The target is a histidine kinase/HSP90-like ATPase domain-containing protein from Actinomycetota.

Target sequence: MTGADQQDTITLRLPPSRAFADLSRVGLAALLRIHRIDPGDIGDLATSVHEIAREMTGGGSEVVVEFRITDTEIVVDLTGDGRTIRISSPRA

Starting antibody Fv, numbered sequentially along each chain: VH: QVQLVQSGAEVKKPGASVKVSCKAFGYISLVHDSHWVRQAPGQGLEWVGWIKPDNGETNYAQKFQGRVTMTRDTSISTAYMELSRLRSDDTAVYYCARQKWIGSAFDIWGQGTMVTVSS VL: DIQMTQSPSSVSASVGDRVTIACRASESVFNLLNWYQQRPGKAPQLLIYAASKLQSGVPSRFSGSGSGTDFTLTINSLQPEDFATYYCQQTAEDPYTFGGGTKLEIK

Predicted complex (target, then binder):
């Protein structure tokens, strides 16, 4: 990991309610716009982020969503109930 | 179009090693993870591990830890899998496959390399 | 490790039939569940990704459903080229694991 990876890290902490799950998708969309990344290049990554967040926020614990955007990739780590699921895509 | 082309069939004796290559053709990003999957005759698919082509980081299934080594040569768009201390139950077709992003499916597969281990 | 259990292990069917194949994960894999078709002597080919999304070029008679631990591949109006082995796969956590396969044979 480079120091640049740490500078690009954005963290959302979601209450354990499905009402908040879509914030993970909204947050991802906003970061893509800021970095001028074409959403078509990451296709169904955003759908999978939403579906994971939706299930995790239905559990009993806070869901932590960490977005990390580097020069070469977009990484999303979702942590709920002690599990962390990583989804990432290269950025062209 | 993108395709993965693997090296040819190998016949080995127990205790030997085998190294299988997987070369990418067409437009392919070298940042996509390369996975290896094997299939013994008449059996299902078994994940062996992955290598990140950009930095060479690897992760192996526990069953193969200590016997498998994955490497790559980015200058020729080629990934390698070496399996050592071969046993007869290592006889299988070995596939390389591309994962477009972490969490995604394997969308492109090599044609497979038959490795036969017999005395 | 997440175990993937497929059922049935084989099925015999006729052209035009509807076939359903089940896949169960030992713990939630969310929607990170993929389906592959493997014809005899060939490499696997991706059919369905993210539980329900059709890979480009895959006929619409294939569909996938489910999330969490229980998933289904459905083939409507079976065609001669569909007689193959089908595998589910989870990509939620290392090691990525496959189901045991379902062999679809012509009756």

All structures and outcomes described here are predictions from a structural model, and none has been verified by experiment.

## Step 1: Light Y49T/A92E

Light Y49, a framework residue, rests against target D44 and hydrogen-bonds to it, while light A92 in CDR-L3 grazes target I85. With Y49T/A92E, computed binding goes down sharply, and the model cannot place the antibody reliably. Threonine may be too short to reach D44, or glutamate may sit poorly beside the hydrophobic I85.

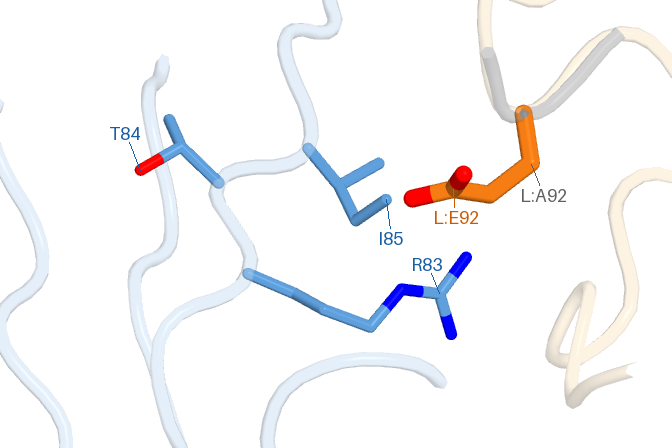
Light A92E is overlaid on the earlier pose, with the old side chain gray, the new one orange and target R83, T84 and I85 blue. The close-ups each come from a single predicted structure, whose polar contacts are dashed; the description keeps to bonds found in a majority of the models.

## Step 2: Heavy V31D, light F30H

Heavy V31 in CDR-H1 touches target P90. Light F30 in CDR-L1 nestles among target I52, E55, M56, R83 and I85. The variant ranks far lower than the starting design and has no dependable binding geometry. Both mutations make a nonpolar contact polar, so either could account for the loss.

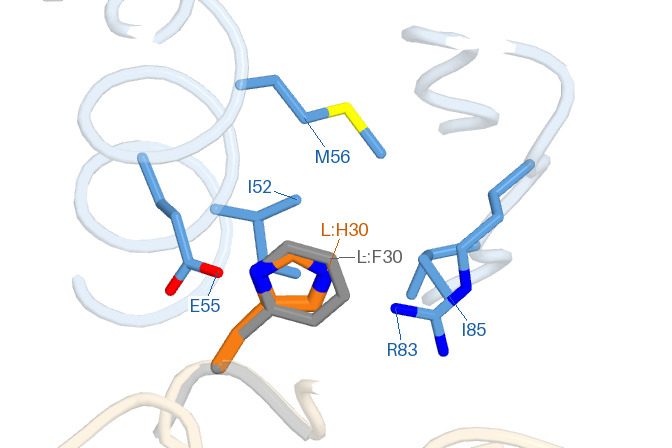
Light F30H is overlaid on the earlier pose beside target I52, E55, M56, R83 and I85.

## Step 3: Heavy H32Y, light N31K

Heavy H32 brushes target P90, and light N31 lies against the target's helical residues S48 and E51. The pair underperforms in silico. Heavy Y32 finds no lasting partner, and light K31 touches only E51. Heavy I102 gains contacts with target I87 and S88, but light Y49 lets go of target D44, and the losses may outweigh the gains.

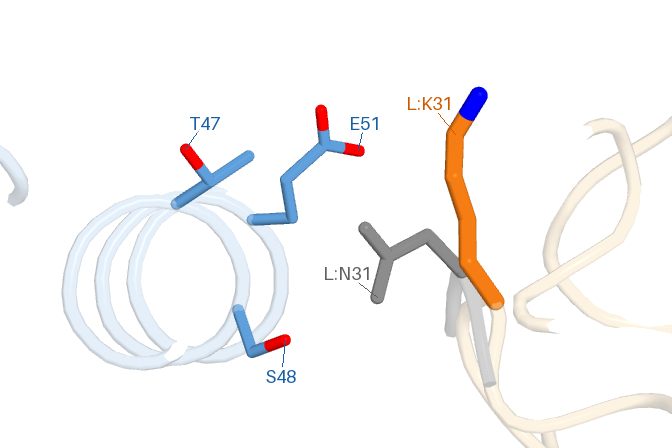
Light N31K is shown with target T47, S48 and E51.

## Step 4: Light S28Y/F30V

Light S28 hydrogen-bonds to target E55 and, through its backbone, to target R83, close to the largely hydrophobic patch covered by light F30. By the model, the variant is much less likely to bind, and its placement is uncertain. Valine is nonpolar but may be too small to cover the patch, although the added bulk at position 28 could also contribute.

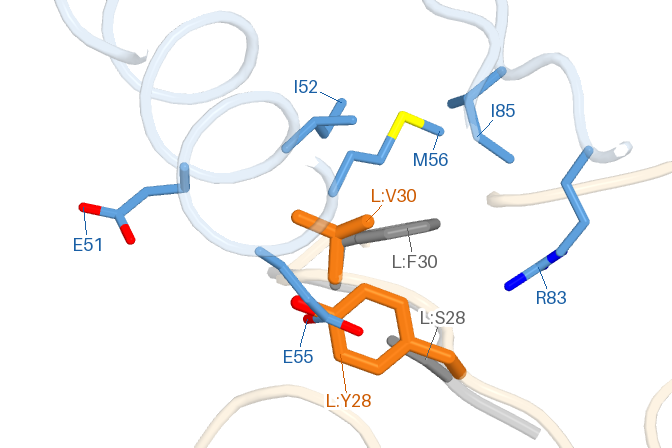
Light S28Y/F30V is overlaid on the earlier pose near target I52, E55, M56, R83 and I85.

## Step 5: Light E27D/A92L

Light E27 forms a salt bridge with target R83, and light A92 just reaches target I85. Shortening the first and enlarging the second is predicted to impair binding severely. No trustworthy complex emerges. Aspartate keeps the charge but may lack the reach, and leucine may crowd a space that suits alanine.

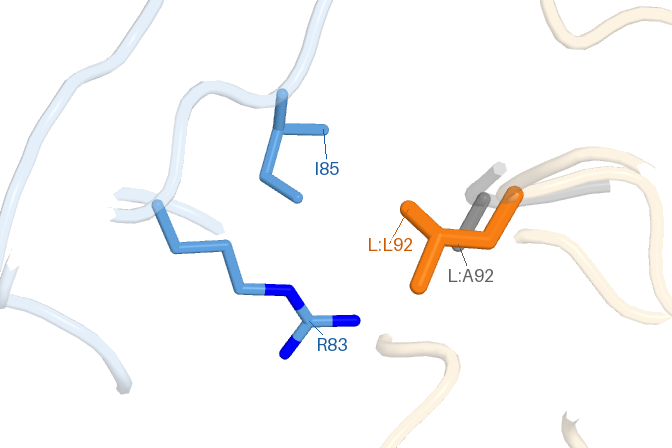
Light A92L is shown with target R83 and I85.

## Step 6: Light E27Y/A92Q

Tyrosine now replaces the glutamate paired with target R83, and glutamine replaces the alanine near target I85. This variant ranks far below the starting design, again without a reliable placement. Losing the salt bridge is a plausible cause. So is crowding at light 92, where every larger residue tried accompanies a steep drop.

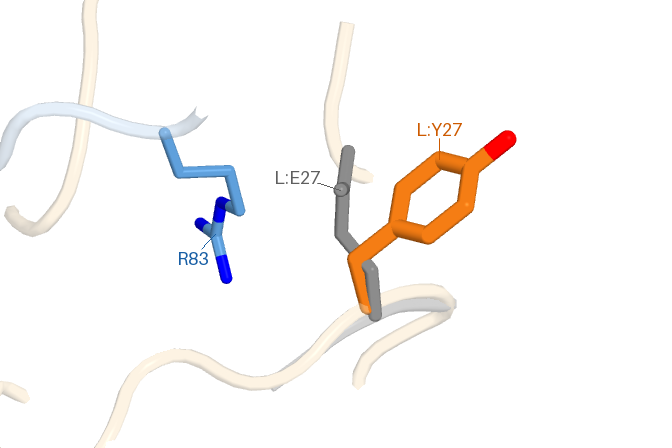
Light E27Y is overlaid on the earlier pose next to target R83.

## Step 7: Heavy H32N/D33Y

In CDR-H1, heavy H32 makes only glancing contact with target P90, and heavy D33 has no regular partner. The variant outperforms the starting design in silico and becomes the best design so far. Neither new residue touches the target consistently, so their own contacts do not explain the gain. Elsewhere, heavy I102 adds contact with target I87 and a backbone hydrogen bond to target S88. Removing a negative charge near target E73 may help.

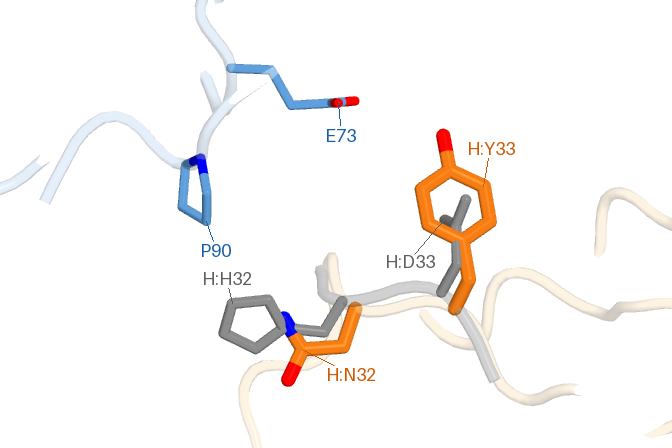
Heavy H32N/D33Y is shown with target E73 and P90.

## Step 8: Heavy A105G, light N31K

Heavy A105 in CDR-H3 has no persistent contact with the target, while light N31 leans on target E51. Computed binding goes up, and both mutations are carried forward. Light K31 forms a salt bridge with E51, and heavy Y33 gains a hydrogen bond to target E73, though some light-chain contacts lapse, including the Y49 hydrogen bond to target D44. The same lysine belongs to the lower-ranking pair of step 3, so context appears to matter. Heavy G105, itself without a partner, may let its loop settle differently.

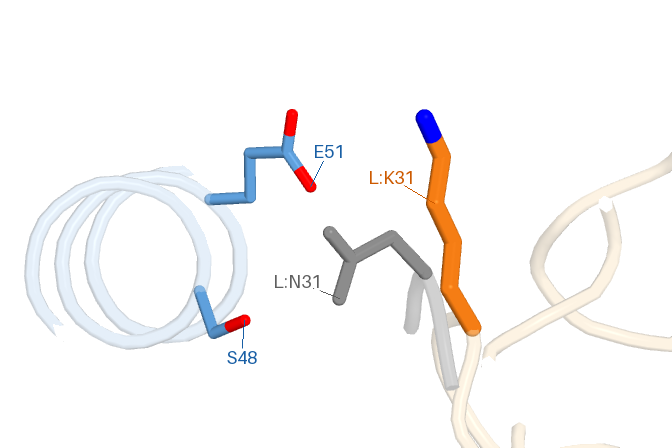
Light N31K is shown beside target S48 and E51.

## Step 9: Light F30S/K31Y

Light F30 covers target I52, E55, M56 and I85, and light K31 pairs with target E51. Replacing both is predicted to impair binding greatly, leaving the model unsure where the antibody sits. Serine offers little hydrophobic surface, and tyrosine cannot form the salt bridge, so neighboring attachments are probably lost together.

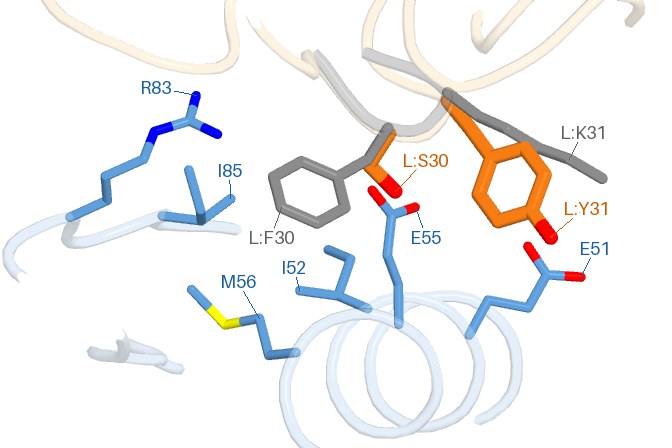
Light F30S/K31Y is overlaid on the earlier pose near target E51, I52, E55, M56 and I85.

## Step 10: Heavy V31R/Y33L

At this stage heavy V31 touches target T72, and heavy Y33 hydrogen-bonds to target E73. The variant ranks lower than the best design so far. Heavy R31 reaches target T72, P90 and the backbone of R91, but heavy L33 engages nothing steadily, and heavy W101 loses target P90. The arginine's extra contacts apparently do not make up for these losses.

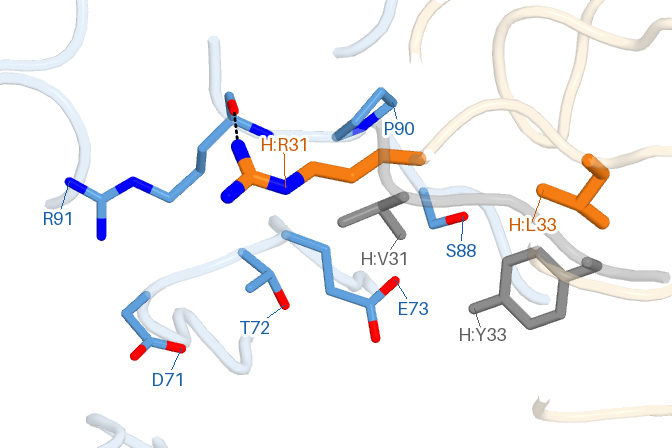
Heavy V31R/Y33L is shown with target T72, E73, P90 and R91.

## Step 11: Heavy Y33D/G105A

Both mutations restore starting residues, replacing the tyrosine bonded to target E73 and a glycine with no stable contact. Computed binding falls steeply. Neither restored residue holds the target, and heavy K52 loses its salt bridge with E73. Repulsion between heavy D33 and target E73 is a reasonable explanation, although the alanine may share responsibility.

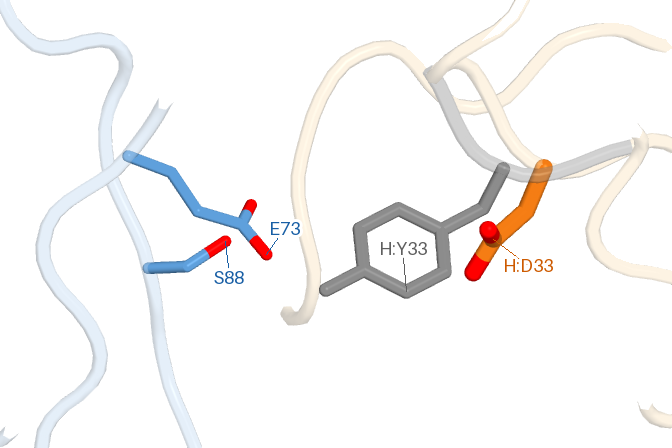
Heavy Y33D is shown with target E73 and S88.

## Step 12: Heavy D54K/I102H

Heavy D54 in CDR-H2 skims target T72. Heavy I102 in CDR-H3 lies along a target strand, touching R86 and I87 and pairing backbone to backbone with S88. The mutations are predicted to improve binding, and the variant becomes the best design so far.

Heavy K54 settles against T72, while heavy H102 keeps the backbone pairing and adds a hydrogen bond to the R86 backbone. Heavy Y33 gains hydrogen bonds to target S88 and the S89 backbone, as heavy W101 and light L32 give up some packing. The gain may come from fuller hydrogen bonding along the strand, from a positive charge near target E73, or both.

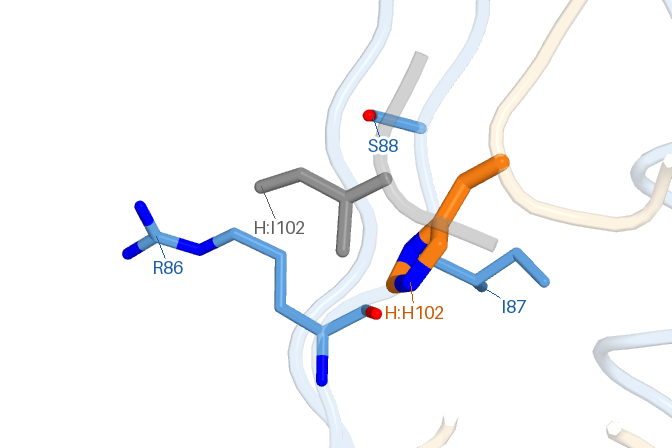
Heavy I102H is shown with target R86, I87 and S88.

## Step 13: Light S28Y/K53E

Light S28 hydrogen-bonds to target E55 and R83, and light K53 in CDR-L2 now only brushes target D44 and T47. The model finds this variant less likely to bind. Light Y28 preserves both bonds and leans on E55, but light E53 has no steady partner. Light E27 and K31 also lose their packing against target R83 and E51, respectively. An acid near D44 may be repelled, or the tyrosine may shift CDR-L1.

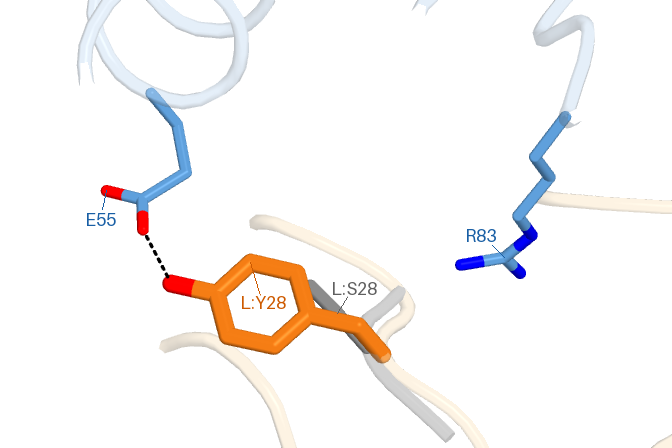
Light S28Y is shown with target E55 and R83.

## Step 14: Heavy Y33D/H102I

Heavy Y33 now links target E73 with the strand from S88 to P90, and heavy H102 runs along target R86 to S88. Reverting both underperforms by a wide margin in silico. Heavy I102 retains the backbone pairing with S88 but lacks the hydrogen bond to R86, and heavy D33 keeps none of the tyrosine's contacts. As in step 11, an acid near E73 is a likely liability.

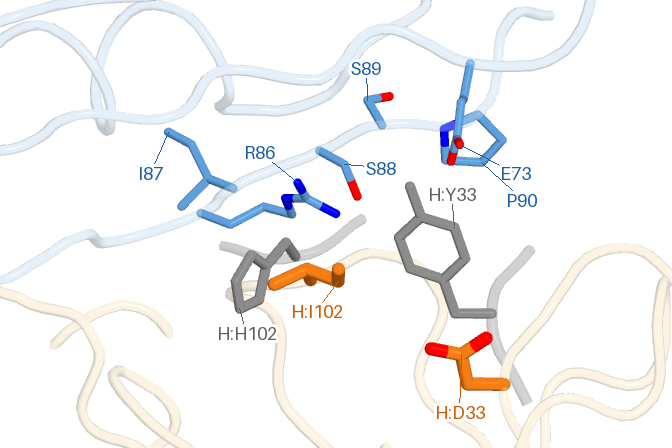
Heavy Y33D/H102I is shown with target E73 and R86 through P90.

## Step 15: Heavy N55F/H102Y

Heavy N55 lightly touches target T72, and heavy H102 hydrogen-bonds to the backbone of target R86 and S88. With these mutations, the design ranks lower. Heavy F55 rests on T72, and heavy Y102 keeps the S88 pairing but not the R86 bond. Heavy Y33 also loses its hydrogen bonds to target E73 and S89, suggesting that one or both new rings disturb its seating.

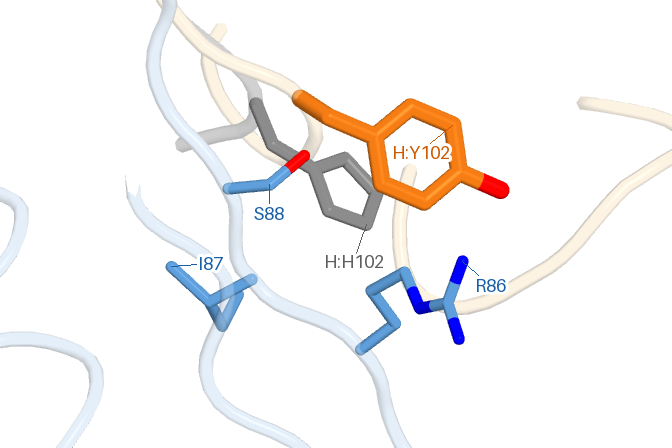
Heavy H102Y is shown with target R86, I87 and S88.

## Step 16: Heavy Y33Q/H102T

Smaller polar residues replace heavy Y33, which contacts target E73 and S88 to P90, and heavy H102, which contacts target R86 to S88. Computed binding is essentially unchanged, and the best design so far is retained. Heavy Q33 makes no lasting contact, but heavy T102 keeps the backbone pairing and adds a hydrogen bond to the S88 backbone. Heavy N32 now bonds to S88 and touches P90. These contacts may compensate, suggesting that the strand can be held in more than one way.

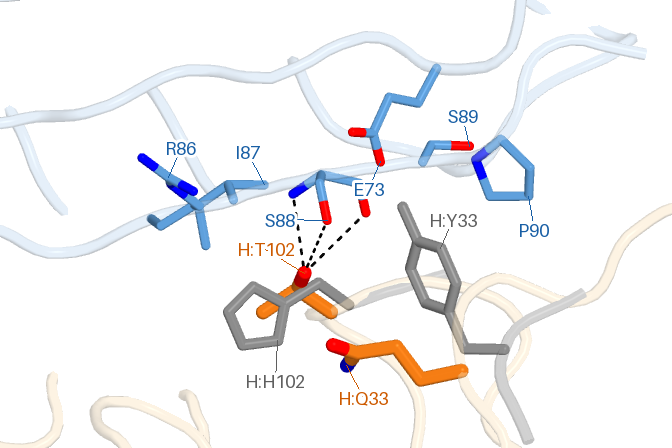
Heavy Y33Q/H102T is shown with target E73 and R86 through P90.

## The final design

The best design overall comes from step 12. It carries heavy H32N/D33Y/D54K/I102H/A105G and light N31K, ranks far higher than the starting design, and has a confidently predicted interface.

Final sequence: VH: QVQLVQSGAEVKKPGASVKVSCKAFGYISLVNYSHWVRQAPGQGLEWVGWIKPKNGETNYAQKFQGRVTMTRDTSISTAYMELSRLRSDDTAVYYCARQKWHGSGFDIWGQGTMVTVSS VL: DIQMTQSPSSVSASVGDRVTIACRASESVFKLLNWYQQRPGKAPQLLIYAASKLQSGVPSRFSGSGSGTDFTLTINSLQPEDFATYYCQQTAEDPYTFGGGTKLEIK

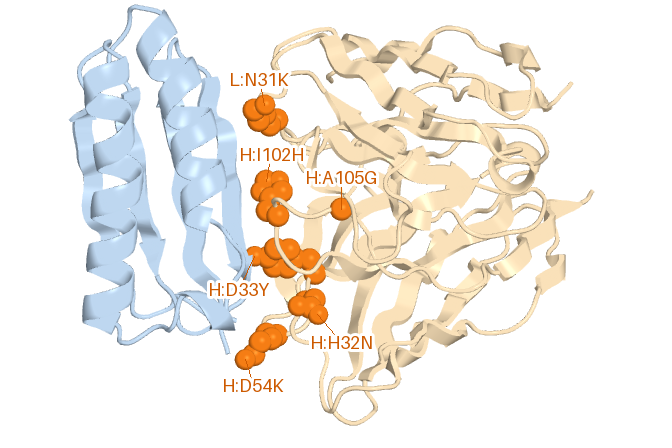
The final complex shows the target in pale blue and the antibody in pale orange, with side chains that differ from the start as orange spheres.

## What this target wants from a binder

On the light chain, the predictions favor a large hydrophobic ring at position 30, against target I52, M56 and I85. Polar partners surround it: light E27 and E93 form salt bridges with target R83, and light S28 hydrogen-bonds to target E55. Light K31 lies against target E51, although its salt bridge is absent from the final model.

On the heavy chain, they favor a close fit along the target strand from R86 to P90. Heavy W101, never mutated, spans this strand and the region around target L45. Every residue tried at heavy 102 pairs its backbone with target S88. Tyrosine at heavy 33 with histidine at 102 adds further hydrogen bonds, while glutamine with threonine fares about as well. Heavy K52 and K54 supply positive charge near target T72 and E73.

Because the mutations come in pairs, individual preferences remain inferences. With that limit, the predictions favor avoiding aspartate at heavy 33, smaller or more polar residues at light 30, residues larger than alanine at light 92, and changes that disturb the partners of target R83 and D44.